The surface that this nanobody covered on GspS-beta, a type II secretion system pilot lipoprotein from Thaumasiovibrio, was a patch of strands and neighbouring loops where basic side chains lay among hydrophobic ones. All the structures and binding effects we will look at were computed, and none was measured.

The target: MMKKTLTAILGVALLAGCASTSESDANLLAADRAEQLSRLMPLDIDKYKFVRAQSRDAVVLIEVLYGGGSKLAPSQMLAQSVINFCKDPSLRDVMGKGVHYAVTIRDIRGRPIAEQLVNEQACQQVAL

The starting nanobody: EVQLVESGGGLVQAGGSLRLSCVASGITISDNWMAWYRQPPGNERDWVATIDGDDTYYADSVKGRFTVSRDNAKNTLYLQMNSLEPEDTATYYCWDFDNTIWGQGTLVTVSS

Folding the sequences together gives this model.
Amino acid sequence: MMKKTLTAILGVALLAGCASTSESDANLLAADRAEQLSRLMPLDIDKYKFVRAQSRDAVVLIEVLYGGGSKLAPSQMLAQSVINFCKDPSLRDVMGKGVHYAVTIRDIRGRPIAEQLVNEQACQQVAL
Amino acid sequence: EVQLVESGGGLVQAGGSLRLSCVASGITISDNWMAWYRQPPGNERDWVATIDGDDTYYADSVKGRFTVSRDNAKNTLYLQMNSLEPEDTATYYCWDFDNTIWGQGTLVTVSS
Repeated sequence: MMKKTLTAILGVALLAGCASTSESDANLLAADRAEQLSRLMPLDIDKYKFVRAQSRDAVVLIEVLYGGGSKLAPSQMLAQSVINFCKDPSLRDVMGKGVHYAVTIRDIRGRPIAEQLVNEQACQQVAL
Repeated sequence: EVQLVESGGGLVQAGGSLRLSCVASGITISDNWMAWYRQPPGNERDWVATIDGDDTYYADSVKGRFTVSRDNAKNTLYLQMNSLEPEDTATYYCWDFDNTIWGQGTLVTVSS
């Protein structure tokens, strides 16, 4: 008869649910980070215009507009963004706490033409 | 409080012209990527034209017939539509890429 023990374990897991608290903390960190990034926007880097940062759950959604004309293609820009995000201690720190960045580059028609998820796993894949 | 309001739509015969306006309030559009889209009856919303600073871009179906422009003093985006065809019949929407906001739309009907 484990119903009371299971209830107590679930109750303790919820109270000591660092994963649930950590998930809630990750959501708050993502929202705070999105607001911080939004204050820097709009931001032009080469031919890429960073226009919005928002959060959804533990994901910072970054929107980038691109009309062409850079020597750095969208996929190369995103590859460089992974390196840059992974090397920045403050961007990297929140990834270790469960925050993800999702960077979307859109063309002049608003279509997504490149997308990149940046998280702790992606940083490990580039040996950073 | 933040709005894009389109106007200038109506009924026009094929070969005719219309100028659409999109007045922005609560935001300044002078440095923004702005666009026109259209939604033909029973179809998905299609891209028509984009303006970014002095740079303009057009869908192939409207190139040479439509001109997008902006009057910063009036905080207004325009679409000049010439040589209209029945296939141009749609509700036309203004879009601000920077603020991710749509207007309410203005209906253009081109009769044959």

Numbering ran sequentially along each chain, without an antibody scheme. On the target's strands, Lys49 met the binder's Asp31 and Asp98, and Arg52 met its Thr100. The binder's Trp33 and Phe97 lay against target Leu65, while its Tyr37, Trp47, Thr50 and Tyr57 gathered around the target loop bearing Ile108 and Arg109. Each candidate was made from the template, the best design up to that point.

## Candidate 1

We began with D52E in CDR2, and D98E and T100L in CDR3. Asp52 had no steady contact, Asp98 formed a salt bridge with target Lys49, and Thr100 rested on target Arg52. Compared with the start, these mutations produced tighter predicted binding, and this became the template.

Glu98 kept the bridge, packed against target Lys49 and Val51, and added a backbone hydrogen bond to Arg52. Leu100 stayed on Arg52, and Glu52 found no lasting partner. Glutamate's extra reach may have helped at 98, though no mutation was isolated.

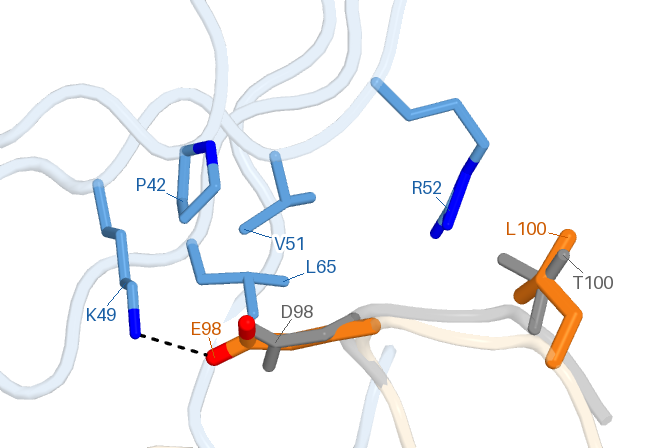
D98E and T100L near target Lys49, Val51 and Arg52, with old side chains gray, new ones orange and target residues blue. Only one of the repeated predictions is pictured each time, with dashes for its possible hydrogen bonds; a bond that most other predictions lack is treated as absent in the text.

## Candidate 2

Next came Y57H, replacing the CDR2 ring on target Ile108, and E98Y, replacing the acid paired with target Lys49. Swapping these in left a weaker binder, by prediction. No reliable pose emerged, so there were no new contacts to explain it.

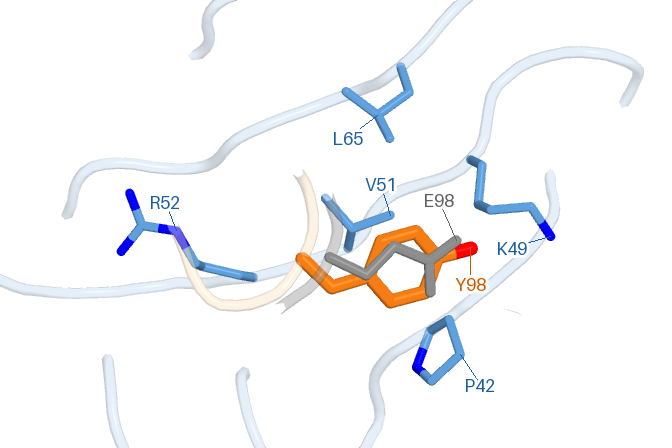
E98Y near target Lys49, Val51 and Arg52.

## Candidate 3

Here we had D31I, Y57M and L100S. Asp31, in CDR1, had a backbone hydrogen bond to target Lys49, while Tyr57 and Leu100 leaned on target Ile108 and Arg52 respectively. Together the mutations sharply reduced predicted binding. The model could not place the binder with confidence, and the blame could not be divided.

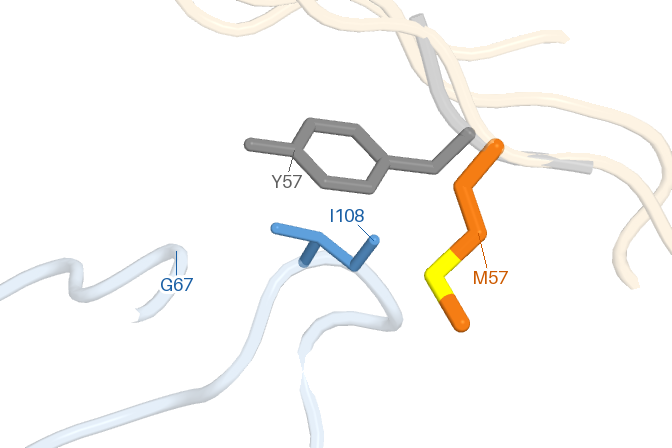
Y57M near target Gly67 and Ile108.

## Candidate 4

E98Y alone replaced the glutamate that engaged target Lys49, Val51 and Arg52. Against the template, it produced much looser predicted binding, with no dependable pose. Perhaps, in this setting, the ring could not settle well enough to repay the lost salt bridge.

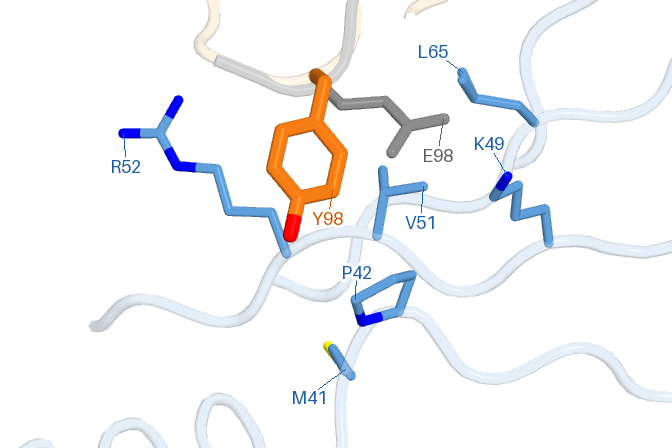
E98Y among target Pro42, Lys49, Val51 and Leu65.

## Candidate 5

D31E and E98K altered both acids that met target Lys49, and T50N replaced a CDR2 threonine hydrogen-bonded to the backbone of target Ile108. The trio was expected to leave a far weaker binder. Its placement was uncertain. A lysine facing target Lys49 and Arg52 might have been repelled, but it was not tested separately.

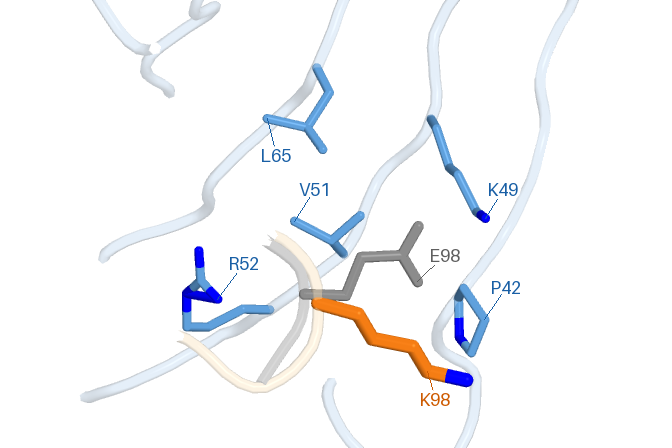
E98K laid onto the template's pose, near target Lys49 and Arg52.

## Candidate 6

L100A trimmed the leucine resting on target Arg52 to a methyl group. In this binder, it greatly boosted predicted binding and gave us a new template, carrying Glu52, Glu98 and Ala100.

Alanine still packed against Arg52, so the contacts did not explain the gain. One possibility is that leucine's bulk had kept CDR3 from seating comfortably.

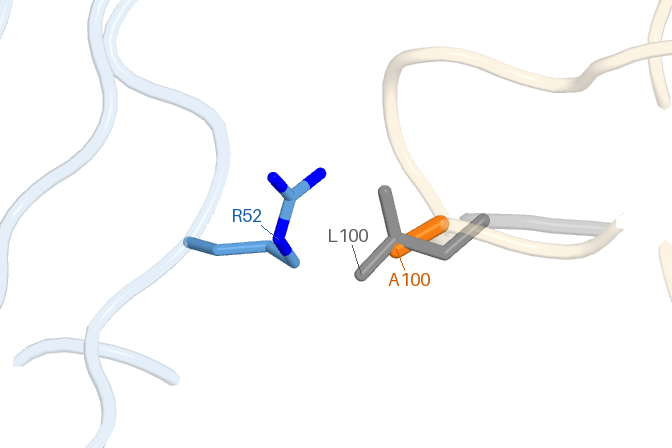
L100A beside target Arg52.

## Candidate 7

T50I and Y57F each removed a hydroxyl from a residue touching target Ile108, and E98N removed the charge paired with target Lys49. Relative to the new template, they produced much looser computed binding. No trustworthy pose resulted. Giving up both Thr50's hydrogen bond and the salt bridge was a plausible cause.

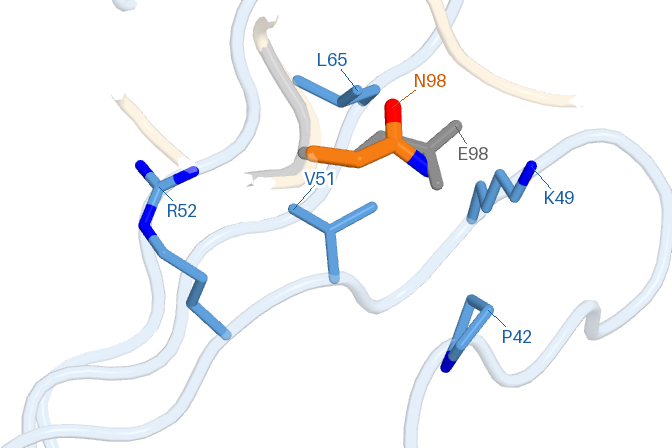
E98N overlaid on the template's pose, near target Lys49, Val51 and Arg52.

## Candidate 8

Y57E and A100D put acids where the binder had packed on target Ile108 and Arg52. This swap left a far weaker binder in the prediction, without a settled pose. A charge would be a poor partner for isoleucine, and any attraction between Asp100 and Arg52 apparently could not compensate.

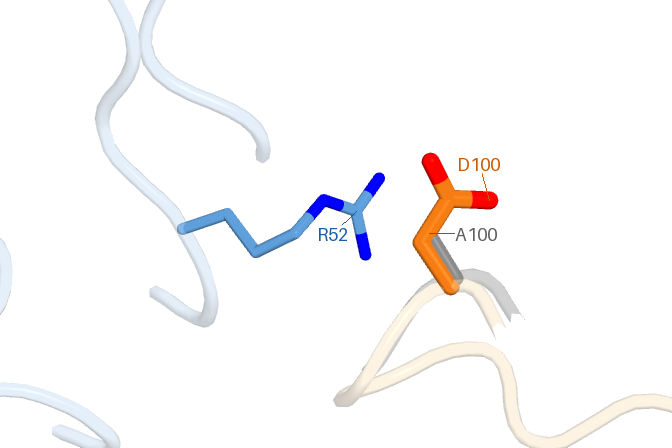
A100D set onto the template's pose, beside target Arg52.

## Candidate 9

Y57I exchanged the ring on target Ile108 for a branched hydrocarbon. It strongly reduced predicted binding.

Ile57 still touched Ile108, but binder Trp47 lost its own contact there, and Glu98 lost its backbone hydrogen bond to target Arg52. The shape at 57 therefore seemed to affect how the wider interface sat.

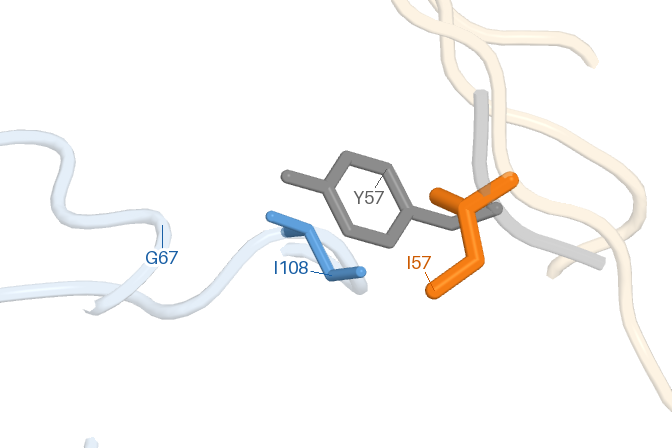
Y57I next to target Gly67 and Ile108.

## Candidate 10

F97W enlarged a CDR3 ring that lay against target Leu65, Arg109 and Gly110, at a position with a backbone hydrogen bond to target Arg52. Compared with the template, it produced looser predicted binding.

Tryptophan kept the hydrogen bond and the contacts with Leu65 and Gly110, but traded Arg109 for target Arg106. The larger ring probably fitted this space less well.

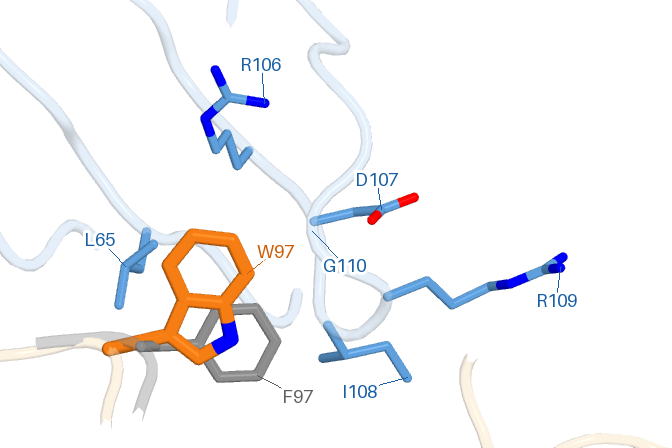
F97W among target Leu65, Arg106, Arg109 and Gly110.

## Candidate 11

W33Q replaced the CDR1 tryptophan spanning target Leu65, Tyr66 and Ile108, and A100D replaced the alanine on target Arg52. The pair left a much weaker binder, as modelled, and no convincing pose. Glutamine would cover that hydrophobic patch poorly, but Asp100 could also have been responsible.

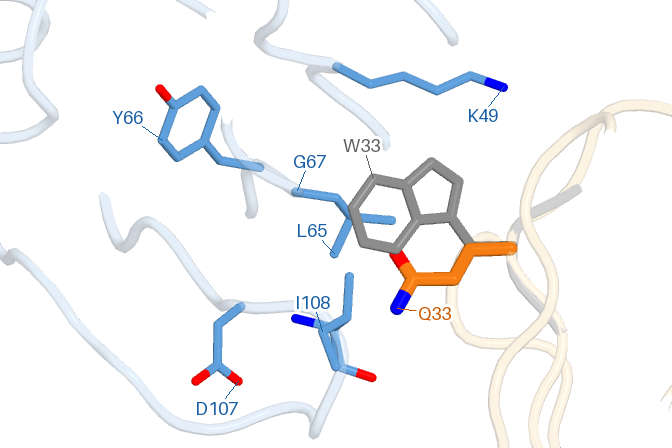
W33Q laid onto the template's pose, near target Leu65, Tyr66 and Ile108.

## Candidate 12

E98S shortened the residue that bridged to target Lys49, packed on Val51 and hydrogen-bonded to Arg52. It cut predicted binding steeply.

Serine merely grazed Val51 and Arg52, and both the bridge and the backbone bond were gone. It was presumably too short to engage this strand.

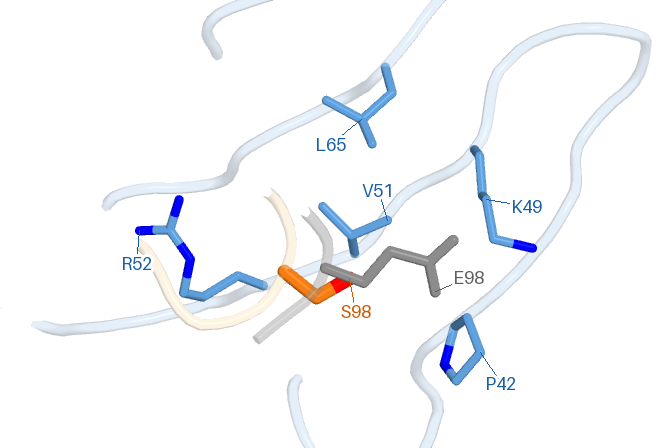
E98S near target Lys49, Val51 and Arg52.

## Candidate 13

This candidate combined Y57F, F97V and A100V. Tyr57 had touched target Ile108, Phe97 had packed on target Leu65, Arg109 and Gly110, and Ala100 had met target Arg52. Predicted binding was far looser than the template's, and the pose was unresolved. Valine may have left a gap at 97 or crowded position 100.

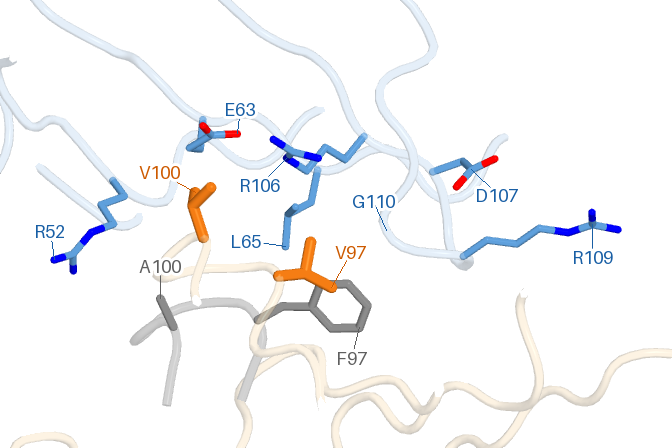
F97V and A100V near target Arg52, Leu65, Arg109 and Gly110.

## Candidate 14

Y57V put a small branched side chain in place of the tyrosine on target Ile108. Swapping it in was predicted to leave a much weaker binder.

Valine still reached Ile108, so the contacts alone offered no explanation. Together with Y57I, the result suggested that a flat ring served better here than a branched hydrocarbon.

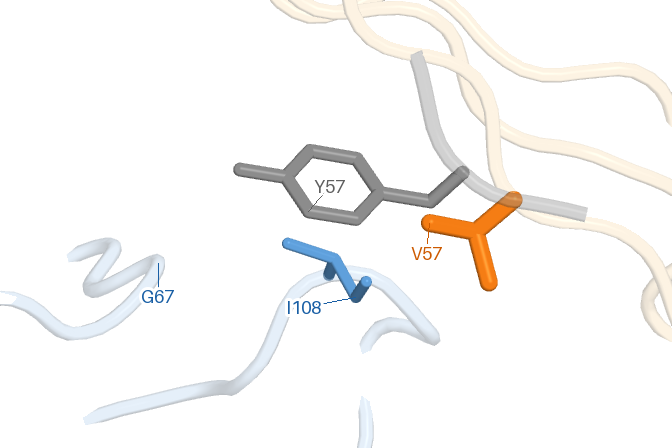
Y57V beside target Gly67 and Ile108.

## Candidate 15

Then came D31I, Y57W and A100K. Asp31 by now only brushed target Lys49, while Tyr57 and Ala100 still sat on target Ile108 and Arg52. These mutations reduced computed binding.

Trp57 held on to Ile108, but neither Ile31 nor Lys100 made steady contact. The binder shifted, and its Phe97 lost both the backbone bond to target Arg52 and the packing on Leu65. A long, positive lysine beside Arg52 may have contributed, as may the bulkier ring at 57.

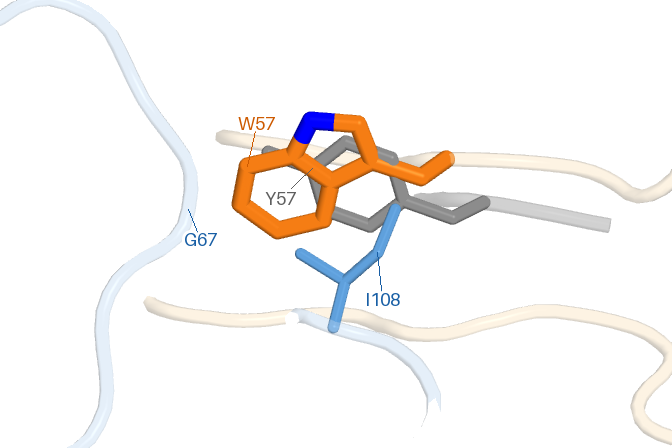
Y57W near target Gly67 and Ile108.

## Candidate 16

Y57H and E98Y returned, now alongside Ala100, again replacing the tyrosine on target Ile108 and the glutamate paired with target Lys49. Compared with the template, they produced tighter predicted binding and were kept.

His57 maintained the contact with Ile108. Tyr98 gave up the salt bridge but retained the backbone bond to target Arg52 and packed against Pro42, Val51 and Leu65, while binder Trp33 gained contact with target Lys49. Hydrophobic packing may have repaid the lost charge pair, though neither mutation was isolated on this template. Candidate 2 differed only in having Leu100, so the smaller alanine perhaps let CDR3 seat the new ring.

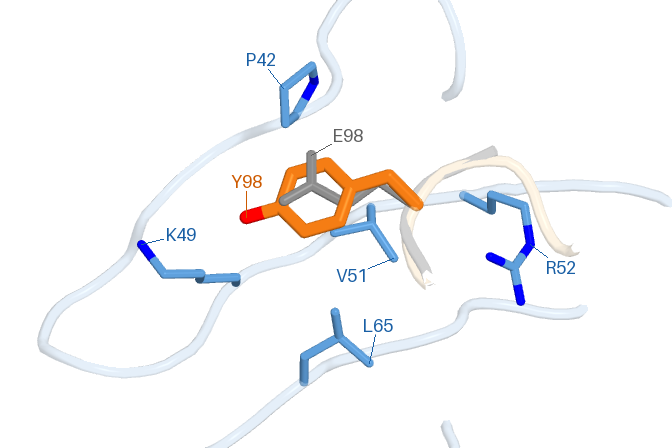
E98Y among target Pro42, Val51, Arg52 and Leu65.

## What the target asked for

Candidate 16 was the overall best, differing from the start by D52E, Y57H, D98Y and T100A. Its interface was modelled with confidence, and its predicted binding was far stronger than the starting design's.

Its sequence: EVQLVESGGGLVQAGGSLRLSCVASGITISDNWMAWYRQPPGNERDWVATIEGDDTHYADSVKGRFTVSRDNAKNTLYLQMNSLEPEDTATYYCWDFYNAIWGQGTLVTVSS

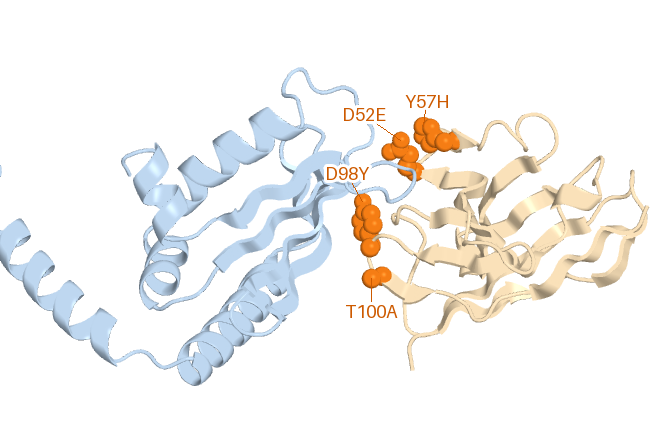
The whole final complex, with the target pale blue, the binder pale orange and the side chains that differ from the start as orange spheres.

The predictions favored a binder that surrounded target Ile108 with Trp33, Trp47, Thr50 and a ring at 57, either tyrosine or, in the company of Tyr98 and Ala100, histidine. Binder Thr50 and Tyr37 hydrogen-bonded to that loop's backbone, although positions 33, 37, 47 and 50 were never varied alone. In CDR3, the predictions preferred phenylalanine at 97 over target Leu65, a small alanine at 100 against target Arg52, and enough reach at 98 to engage target Val51, from glutamate or, with His57 and Ala100, tyrosine.

They argued against isoleucine or valine at binder position 57, tryptophan at 97, serine at 98 and leucine at 100, especially alongside Tyr98. Charged residues at 100 appeared only in losing combinations, a weaker reason to avoid them.